The target is a DUF1858 domain-containing protein from Clostridia.

Target sequence: MLIQSNMTLLSIVGEYPQTESVFREYDDVVGDCLLCKNLFDTVEFVSKEYPIDEEDLLCKLNEAVEKDVPQDF

Starting antibody Fv, numbered sequentially along its heavy (H:) and light (L:) chains: VH: QVQLVESGGGVVQPGRSLRLSCASSGFTSSSDVMHWVRQPPGKGLEWVAFIILSTSRTYYSDSVKGRFTISRDNSKNTVYLQMNSLRAEDTALYYCAREVVSPEIDRSIQYWGQGTLVTVSS VL: EIVLTQSPSSLSASVQDRVTITCRASQVIRNNVAWFQQKPGKAPKLLIYAASNLQSGVPSRFRGSGSGTDFTLTISSLQPEDFATYYCQQLFQSPITFGGGTKVDIK

This is the structural model for those sequences.
């Protein structure tokens, strides 16, 4: 997987801007804007701080990156 | 050879507006973060705002929120700071600075411009 | 907001002295601490990032250390070009904050 639990939200969304929409899906769970409050935190940290399933989040993030890769070259 | 050059500083009355520009050259990444950091004459450094170039997401210090707007042009080579409702306490040398962002590297704000002076006085 | 308290606010030292500057955070932070050098009329220059990593092109006499709330910049043998003001910075939590600075003057 390209995206791993020790990566910060900043580094993920900066490198892969398509992941922004994935983080927004979790705003209701955290009761705030995840990218506003936790931008400098790792995926691991936010999964412990909030009721977020780390594997589910990593799966969705990596899927968002993979969907932008062309199927044919 | 990378370079950051600020411009747009000057002397203005309280309540007026200024727009600062930061032109960057020699950078190849579009994933970086661009910062504005200010330094009042004879005082320390204060972070003002940043923008994530790839997403256009913006972040502000409480001292400027609602009054200042950071933005970028379509090329991502120029970043702006629109400063509205200026106050005497906004008087400072304004630096733009660039943070290289990658999942695999530690964070650092390595590249700085020379600064552009903003003086707010009656 | 994380407050960074630098000590001392100023010091006088001689060439070849060992100089130690501390930065204390108002809460426990990870290693997301940087040190900058600034000379009058110049932009800040990055010396140390991630608490202990020496920036490329910075002399090895500069050393960063620390964890938790207490961080240290050490200059092992002060040189004439090292007389400047030094700032710590945290990138652990928004808003980004700087220490108040430590001015290092010639004795």
């Amino acid at each position: 997987m390209l995206i791993q639990s020790n990566m910060t939200l900043l580094s993920i969304v900066g490198e892969y801007p398509q992941t922004e929409s994935v983080f927004r899906e979790y705003d209701d769970v955290v009761g705030d804007c995840l990218l506003c409050k936790n931008l400098f935190d790792t995926v691991e940290f936010v999964s412990k701080e909030y009721p977020i399933d780390e594997e589910d989040l990593l799966c969705k993030l990596n899927e968002a990156v993979e969907k932008d890769v062309p199927q044919d070259f | 050879q990378v370079q950051l050059v600020e411009s747009g500083g000057g002397v203005v009355q309280p309540g007026r507006s200024l727009r600062l520009s930061c032109a960057s050259s020699g950078f190849t990444s579009s994933s970086d973060v661009m910062h504005w950091v200010r330094q009042p004459p004879g005082k320390g450094l204060e972070w003002v705002a940043f923008i994530i170039l790839s997403t256009s997401r913006t972040y502000y210090s409480d001292s400027v929120k609602g009054r200042f707007t950071i933005s970028r042009d379509n090329s991502k080579n120029t970043v702006y700071l629109q400063m509205n409702s200026l106050r005497a306490e906004d008087t400072a040398l304004y630096y733009c600075a660039r943070e290289v962002v990658s999942p695999e590297i530690d964070r650092s704000i390595q590249y700085w411009g020379q600064g552009t002076l903003v003086t707010v006085s009656s | 907001e994380i407050v960074l308290t630098q000590s001392p606010s100023s010091l006088s030292a001689s060439v070849q002295d060992r100089v130690t500057i501390t930065c204390r955070a108002s809460q426990v932070i990870r290693n997301n601490v940087a040190w900058f050098q600034q000379k009058p009329g110049k932009a800040p220059k990055l010396l140390i990032y991630a608490a202990s990593n020496l920036q490329s092109g910075v002399p090895s006499r500069f050393r960063g250390s620390g964890s938790g709330t207490d961080f240290t910049l050490t200059i092992s043998s002060l040189q004439p070009e090292d007389f400047a003001t030094y700032y710590c910075q945290q990138l652990f939590q928004s808003p980004i904050t700087f220490g108040g600075g430590t001015k290092v003057d010639i004795k």

All structures here are computed, so read every effect on binding as a prediction rather than a measurement.

The first trial pairs H:S54R with H:V101L, and the variant's predicted binding trails that of its parent, the starting design. In CDR-H2, H:Ser54 hydrogen-bonds to the backbone of target Val13 and Gly14. Arginine bonds to the backbone of target Glu15 instead, while still resting against Pro17. In CDR-H3, the leucine leaves target Ser11 for Leu10 and Gly14. A short polar side chain may fit better at H:54, though either mutation could be responsible.

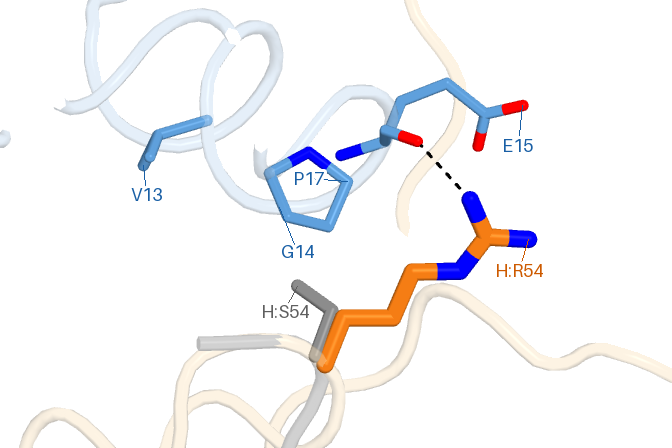
H:S54R beside target Val13, Gly14, Glu15 and Pro17, with the old side chain gray, the new one orange and target residues blue. In every panel, a dashed line is a polar contact in that particular model; only those that persist from model to model count as bonds in the text.

With H:R57L and H:V100K in place, predicted binding rises. H:Arg57 in CDR-H2 forms a salt bridge with target Glu20 and touches Leu35, but it also lies near the positively charged Arg24. Leucine gives up the salt bridge and sits against target Val13 and Glu20, so relief from charge repulsion may contribute. Neither residue at H:100 makes steady contact with the target, although an indirect effect remains possible. Both mutations enter the parent.

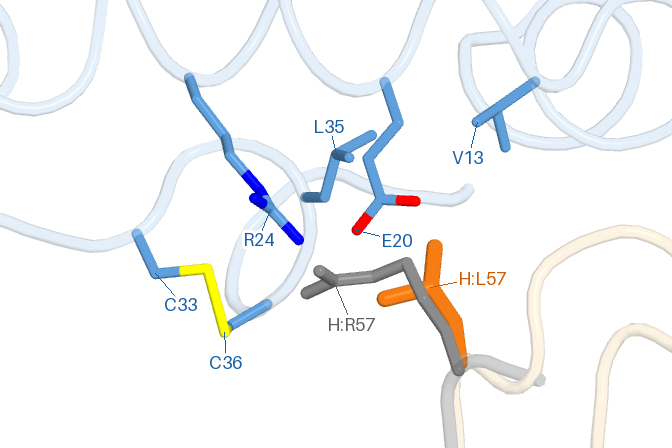
H:R57L with target Val13, Glu20, Arg24, Cys33, Leu35 and Cys36.

Modeling suggests that, upon H:F50W and L:Q93L, the binder loses much of its affinity. H:Phe50 in CDR-H2 lies against the hydrophobic target pair Leu39 and Phe40, while L:Gln93 in CDR-L3 only grazes Phe40. The variant cannot be placed reliably on the target, so its contacts are unknown. Tryptophan may be too large for the space that phenylalanine fills. The parent is kept.

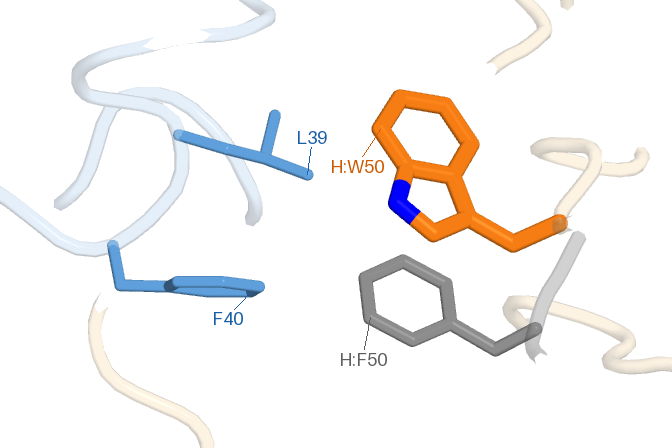
H:F50W near target Leu39 and Phe40.

Predicted binding by the H:S54R and H:Y59W variant falls far behind the parent's, and no dependable complex emerges. In the parent, H:Ser54 bonds to the backbone of target Gly14, while H:Tyr59, also in CDR-H2, bonds to the backbone of Leu35 and leans on Leu39. Hydrogen bonds to a backbone demand precise reach, which the larger replacements probably cannot reproduce.

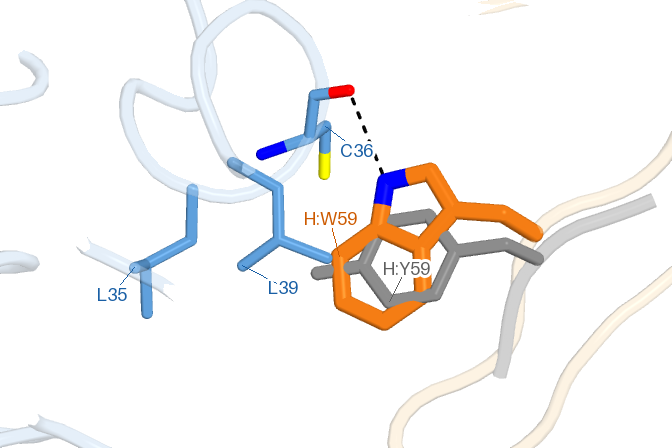
H:Y59W near target Leu35, Cys36 and Leu39.

With H:S102A and L:R30E in place, computed binding drops sharply. Serine and alanine at H:102 in CDR-H3 both just brush target Ser11. L:Arg30 in CDR-L1 lightly touches target Phe40 and Thr42, whereas glutamate makes no lasting contact, and L:Ser94 also comes away from Phe40. Losing a positive charge may be costly against this acidic target, but such small contact changes do not account for so large a drop.

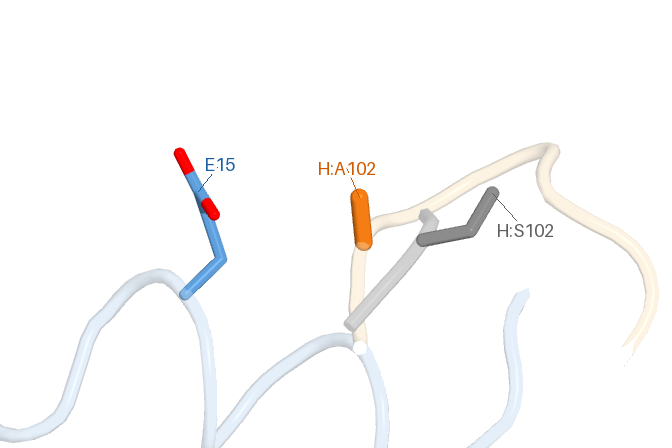
H:S102A with target Glu15.

Upon H:V101Y and H:S102F, the binder is predicted to lose a great deal of affinity. The parent's H:Val101 nestles against target Ser11, with H:Ser102 at the edge of the same residue. The variant has no trustworthy bound structure. Adjacent aromatic rings may crowd the target helix or reshape CDR-H3.

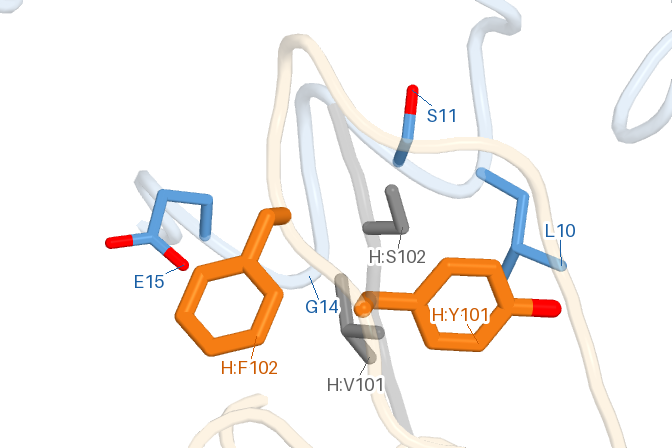
H:V101Y and H:S102F near target Leu10, Ser11, Gly14 and Glu15.

Predicted binding by the H:S56G and L:S94L variant surpasses that of the parent. In CDR-L3, L:Ser94 reaches only target Phe40, whereas leucine covers both Leu39 and Phe40. Burying more of this hydrophobic patch is a plausible source of the gain. H:56 has no steady target contact before or after, but glycine could adjust CDR-H2, where H:Leu57 now leaves target Val13. Both mutations are carried forward as the new parent.

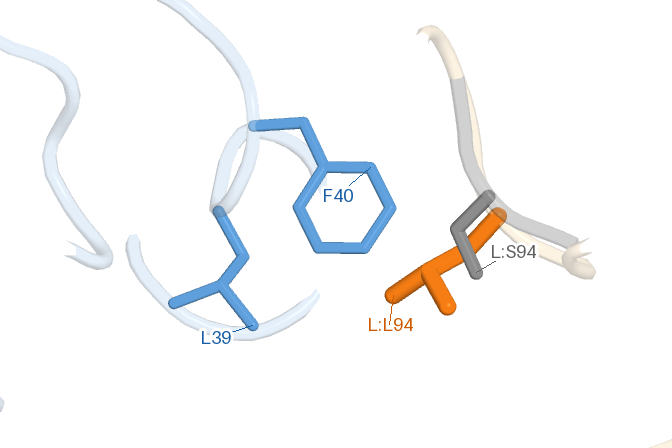
L:S94L with target Leu39 and Phe40.

With H:S31H and H:Y59F in place, predicted binding falls. In this parent, H:Ser31 in CDR-H1 hydrogen-bonds to target Glu15, and histidine merely rests against it. Phenylalanine at H:59 keeps the contact with target Leu39 but lacks the hydroxyl that bonds to the Leu35 backbone. Either lost hydrogen bond could explain the decline, and the parent stays.

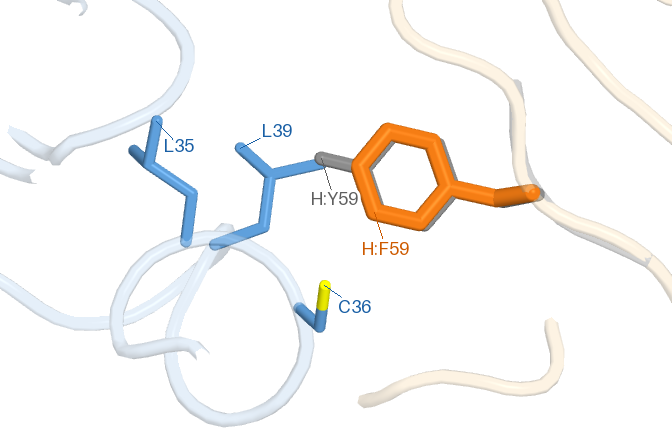
H:Y59F with target Leu35, Cys36 and Leu39.

Modeling suggests that H:L57Y and H:R107Y cost the binder much of its affinity. Where H:Leu57 simply lies against target Glu20, tyrosine adds hydrogen bonds to Glu20 and Arg24 and touches Leu35. In CDR-H3, H:Tyr107 keeps the arginine's contacts with target Leu10 and Phe40 and bonds to Thr8. L:Arg30 also gains a salt bridge with target Asp41, while H:Pro103 leaves Ser11. These contacts do not explain the loss, a reminder that a busier interface need not be a better one.

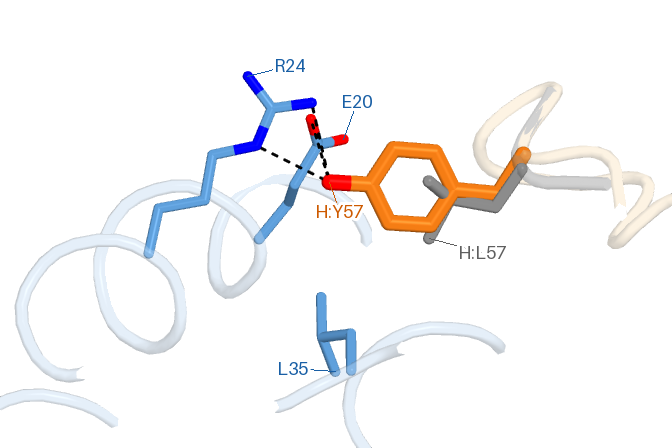
H:L57Y with target Glu20, Arg24 and Leu35.

Computed binding by the H:L57R and L:R30L variant lags far behind the parent's, with no reliable placement on the target. Restoring arginine at H:57 may bring back the repulsion from target Arg24. L:Arg30 has no steady contact in this parent, but replacing it again removes a positive charge, so the cause remains open.

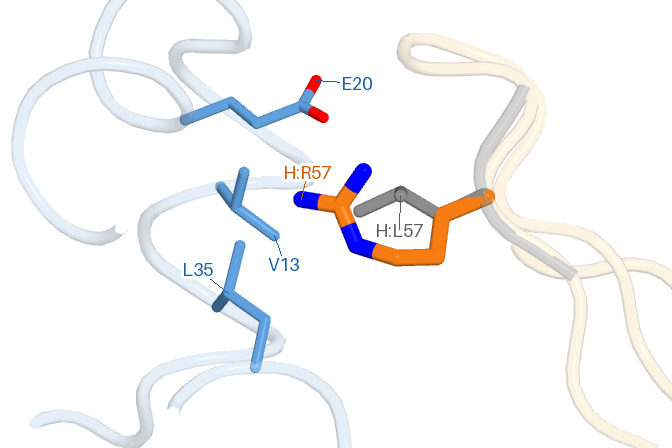
H:L57R near target Val13, Glu20 and Leu35, with the variant laid onto the parent's pose.

With H:F50Y and H:L57T in place, predicted binding falls steeply, and the bound arrangement is again uncertain. Tyrosine adds a hydroxyl to the ring that meets target Leu39 and Phe40, while threonine shortens the side chain facing Glu20. Together with the tryptophan trial, this hints that H:50 has little room for anything beyond phenylalanine, though neither substitution is tested alone.

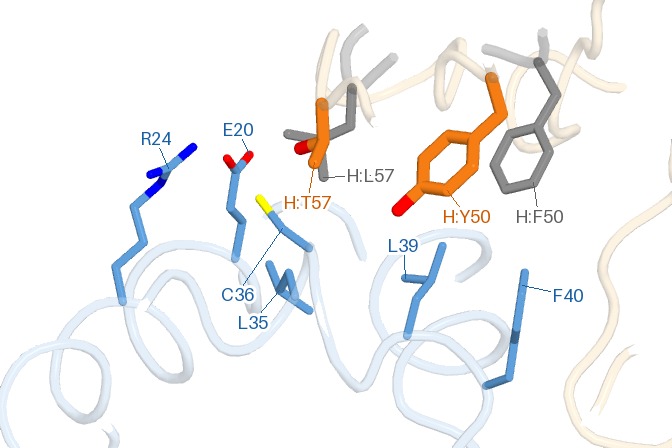
H:F50Y and H:L57T near target Glu20, Arg24, Leu35, Cys36, Leu39 and Phe40.

Upon H:S102G and L:L94D, the binder's modeled affinity drops by a wide margin. Aspartate at L:94 loses target Leu39 and scarcely reaches Phe40, as expected for a short, charged group facing a hydrophobic surface. Glycine at H:102 still skims target Ser11, but its neighbors H:Val101 and H:Pro103 lose their hold on that residue, perhaps because the loop shifts.

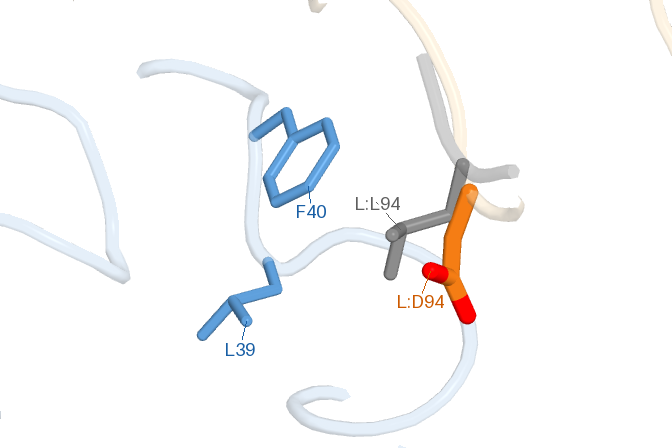
L:L94D with target Leu39 and Phe40.

Predicted binding by the H:I52L and H:S102V variant is far below that of the parent. H:Ile52 in CDR-H2 spans target Leu10 and Leu39, whereas leucine keeps Leu10 but trades Leu39 for Val13 and Gly14. H:Ser31 loses its bond to target Glu15, and H:Ser54 leaves Pro17, while H:102 stays marginal at Ser11. Side-chain branching may matter at H:52, but every variant that replaces H:Ser102 also fares much worse, so either mutation may be responsible.

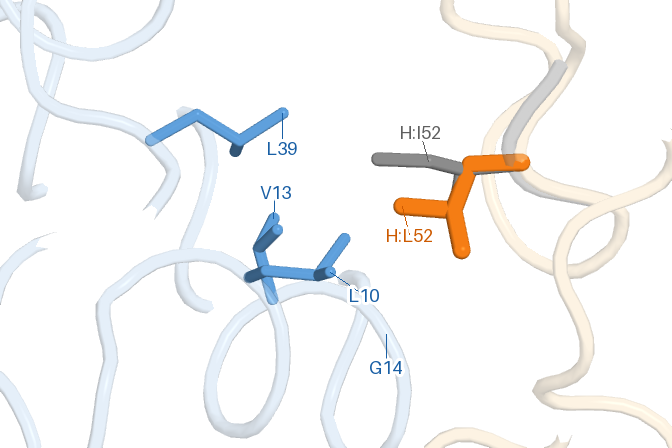
H:I52L with target Leu10, Val13, Gly14 and Leu39.

With H:V33M and H:P103R in place, predicted binding declines. Methionine in CDR-H1 makes fuller contact with target Leu10 than valine does. H:Pro103 in CDR-H3 lies across target Met7, Ser11 and Glu15, and arginine exchanges that packing for a salt bridge with Glu15 and a hydrogen bond to Tyr16. H:Ser31 also loses its bond to Glu15. The new polar interactions may not repay the lost close fit.

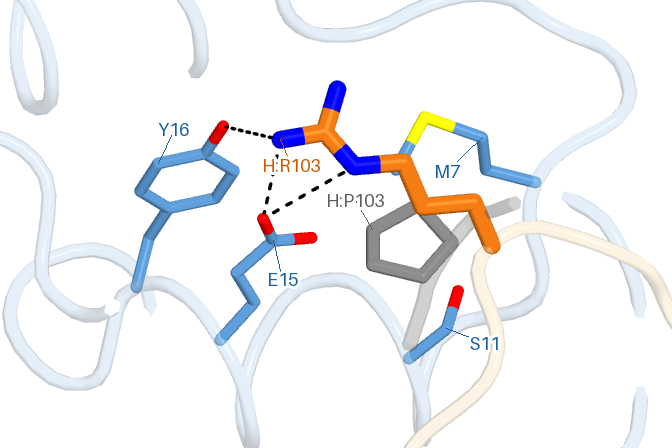
H:P103R with target Met7, Ser11, Glu15 and Tyr16.

Modeling suggests that, upon H:P103T and L:L94M, the binder retains about the same affinity. Threonine preserves the packing against target Met7 and Ser11, adds Ile12, and hydrogen-bonds through its backbone to Glu15, which H:Ser31 releases. Methionine at L:94 keeps target Phe40 but not Leu39. Both replacements may be tolerated, or their effects may cancel. The parent is retained.

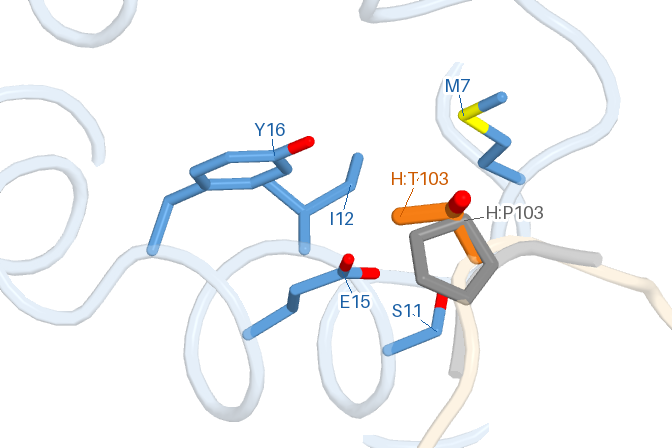
H:P103T with target Met7, Ser11, Ile12, Glu15 and Tyr16.

The best design overall carries H:S56G, H:R57L, H:V100K and L:S94L. It is predicted to bind far better than the starting design, and its interface is modeled with confidence.

Final sequence: VH: QVQLVESGGGVVQPGRSLRLSCASSGFTSSSDVMHWVRQPPGKGLEWVAFIILSTGLTYYSDSVKGRFTISRDNSKNTVYLQMNSLRAEDTALYYCAREKVSPEIDRSIQYWGQGTLVTVSS VL: EIVLTQSPSSLSASVQDRVTITCRASQVIRNNVAWFQQKPGKAPKLLIYAASNLQSGVPSRFRGSGSGTDFTLTISSLQPEDFATYYCQQLFQLPITFGGGTKVDIK

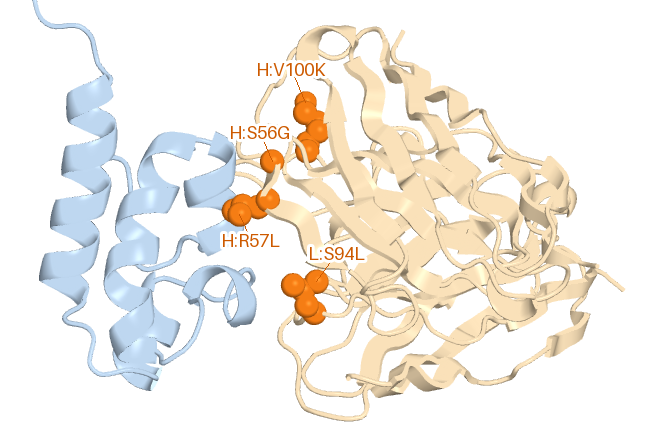
The whole final complex, with the target pale blue, the binder pale orange and side chains that differ from the start as orange spheres.

For this target, the predictions favor a close-fitting hydrophobic surface over Leu10, Leu39 and Phe40. H:Phe50, H:Ile52, H:Arg107, L:Leu94 and L:Ile96 supply it, and methionine appears acceptable at L:94. Around this core, they favor hydroxyl side chains: H:Ser31 for target Glu15, H:Ser54 for the Gly14 backbone and H:Tyr59 for the Leu35 backbone. Compact residues suit the nearby helical surface, with H:Thr55 on target Val13 and Pro17, H:Val101 on Leu10 and Ser11, and proline or threonine at H:103 on Met7 and Ser11. Facing target Glu20 and Arg24, leucine is the preferred residue at H:57.

The predictions argue against larger rings at H:50 or H:59, arginine at H:54, H:57 or H:103, aspartate at L:94, and aromatic bulk at H:101 and H:102. They also favor keeping H:Ser102 and L:Arg30 despite their sparse contacts, and give no reason to trade a snug fit for extra polar bonds. Because every trial combines two mutations, each preference at a single position remains an inference.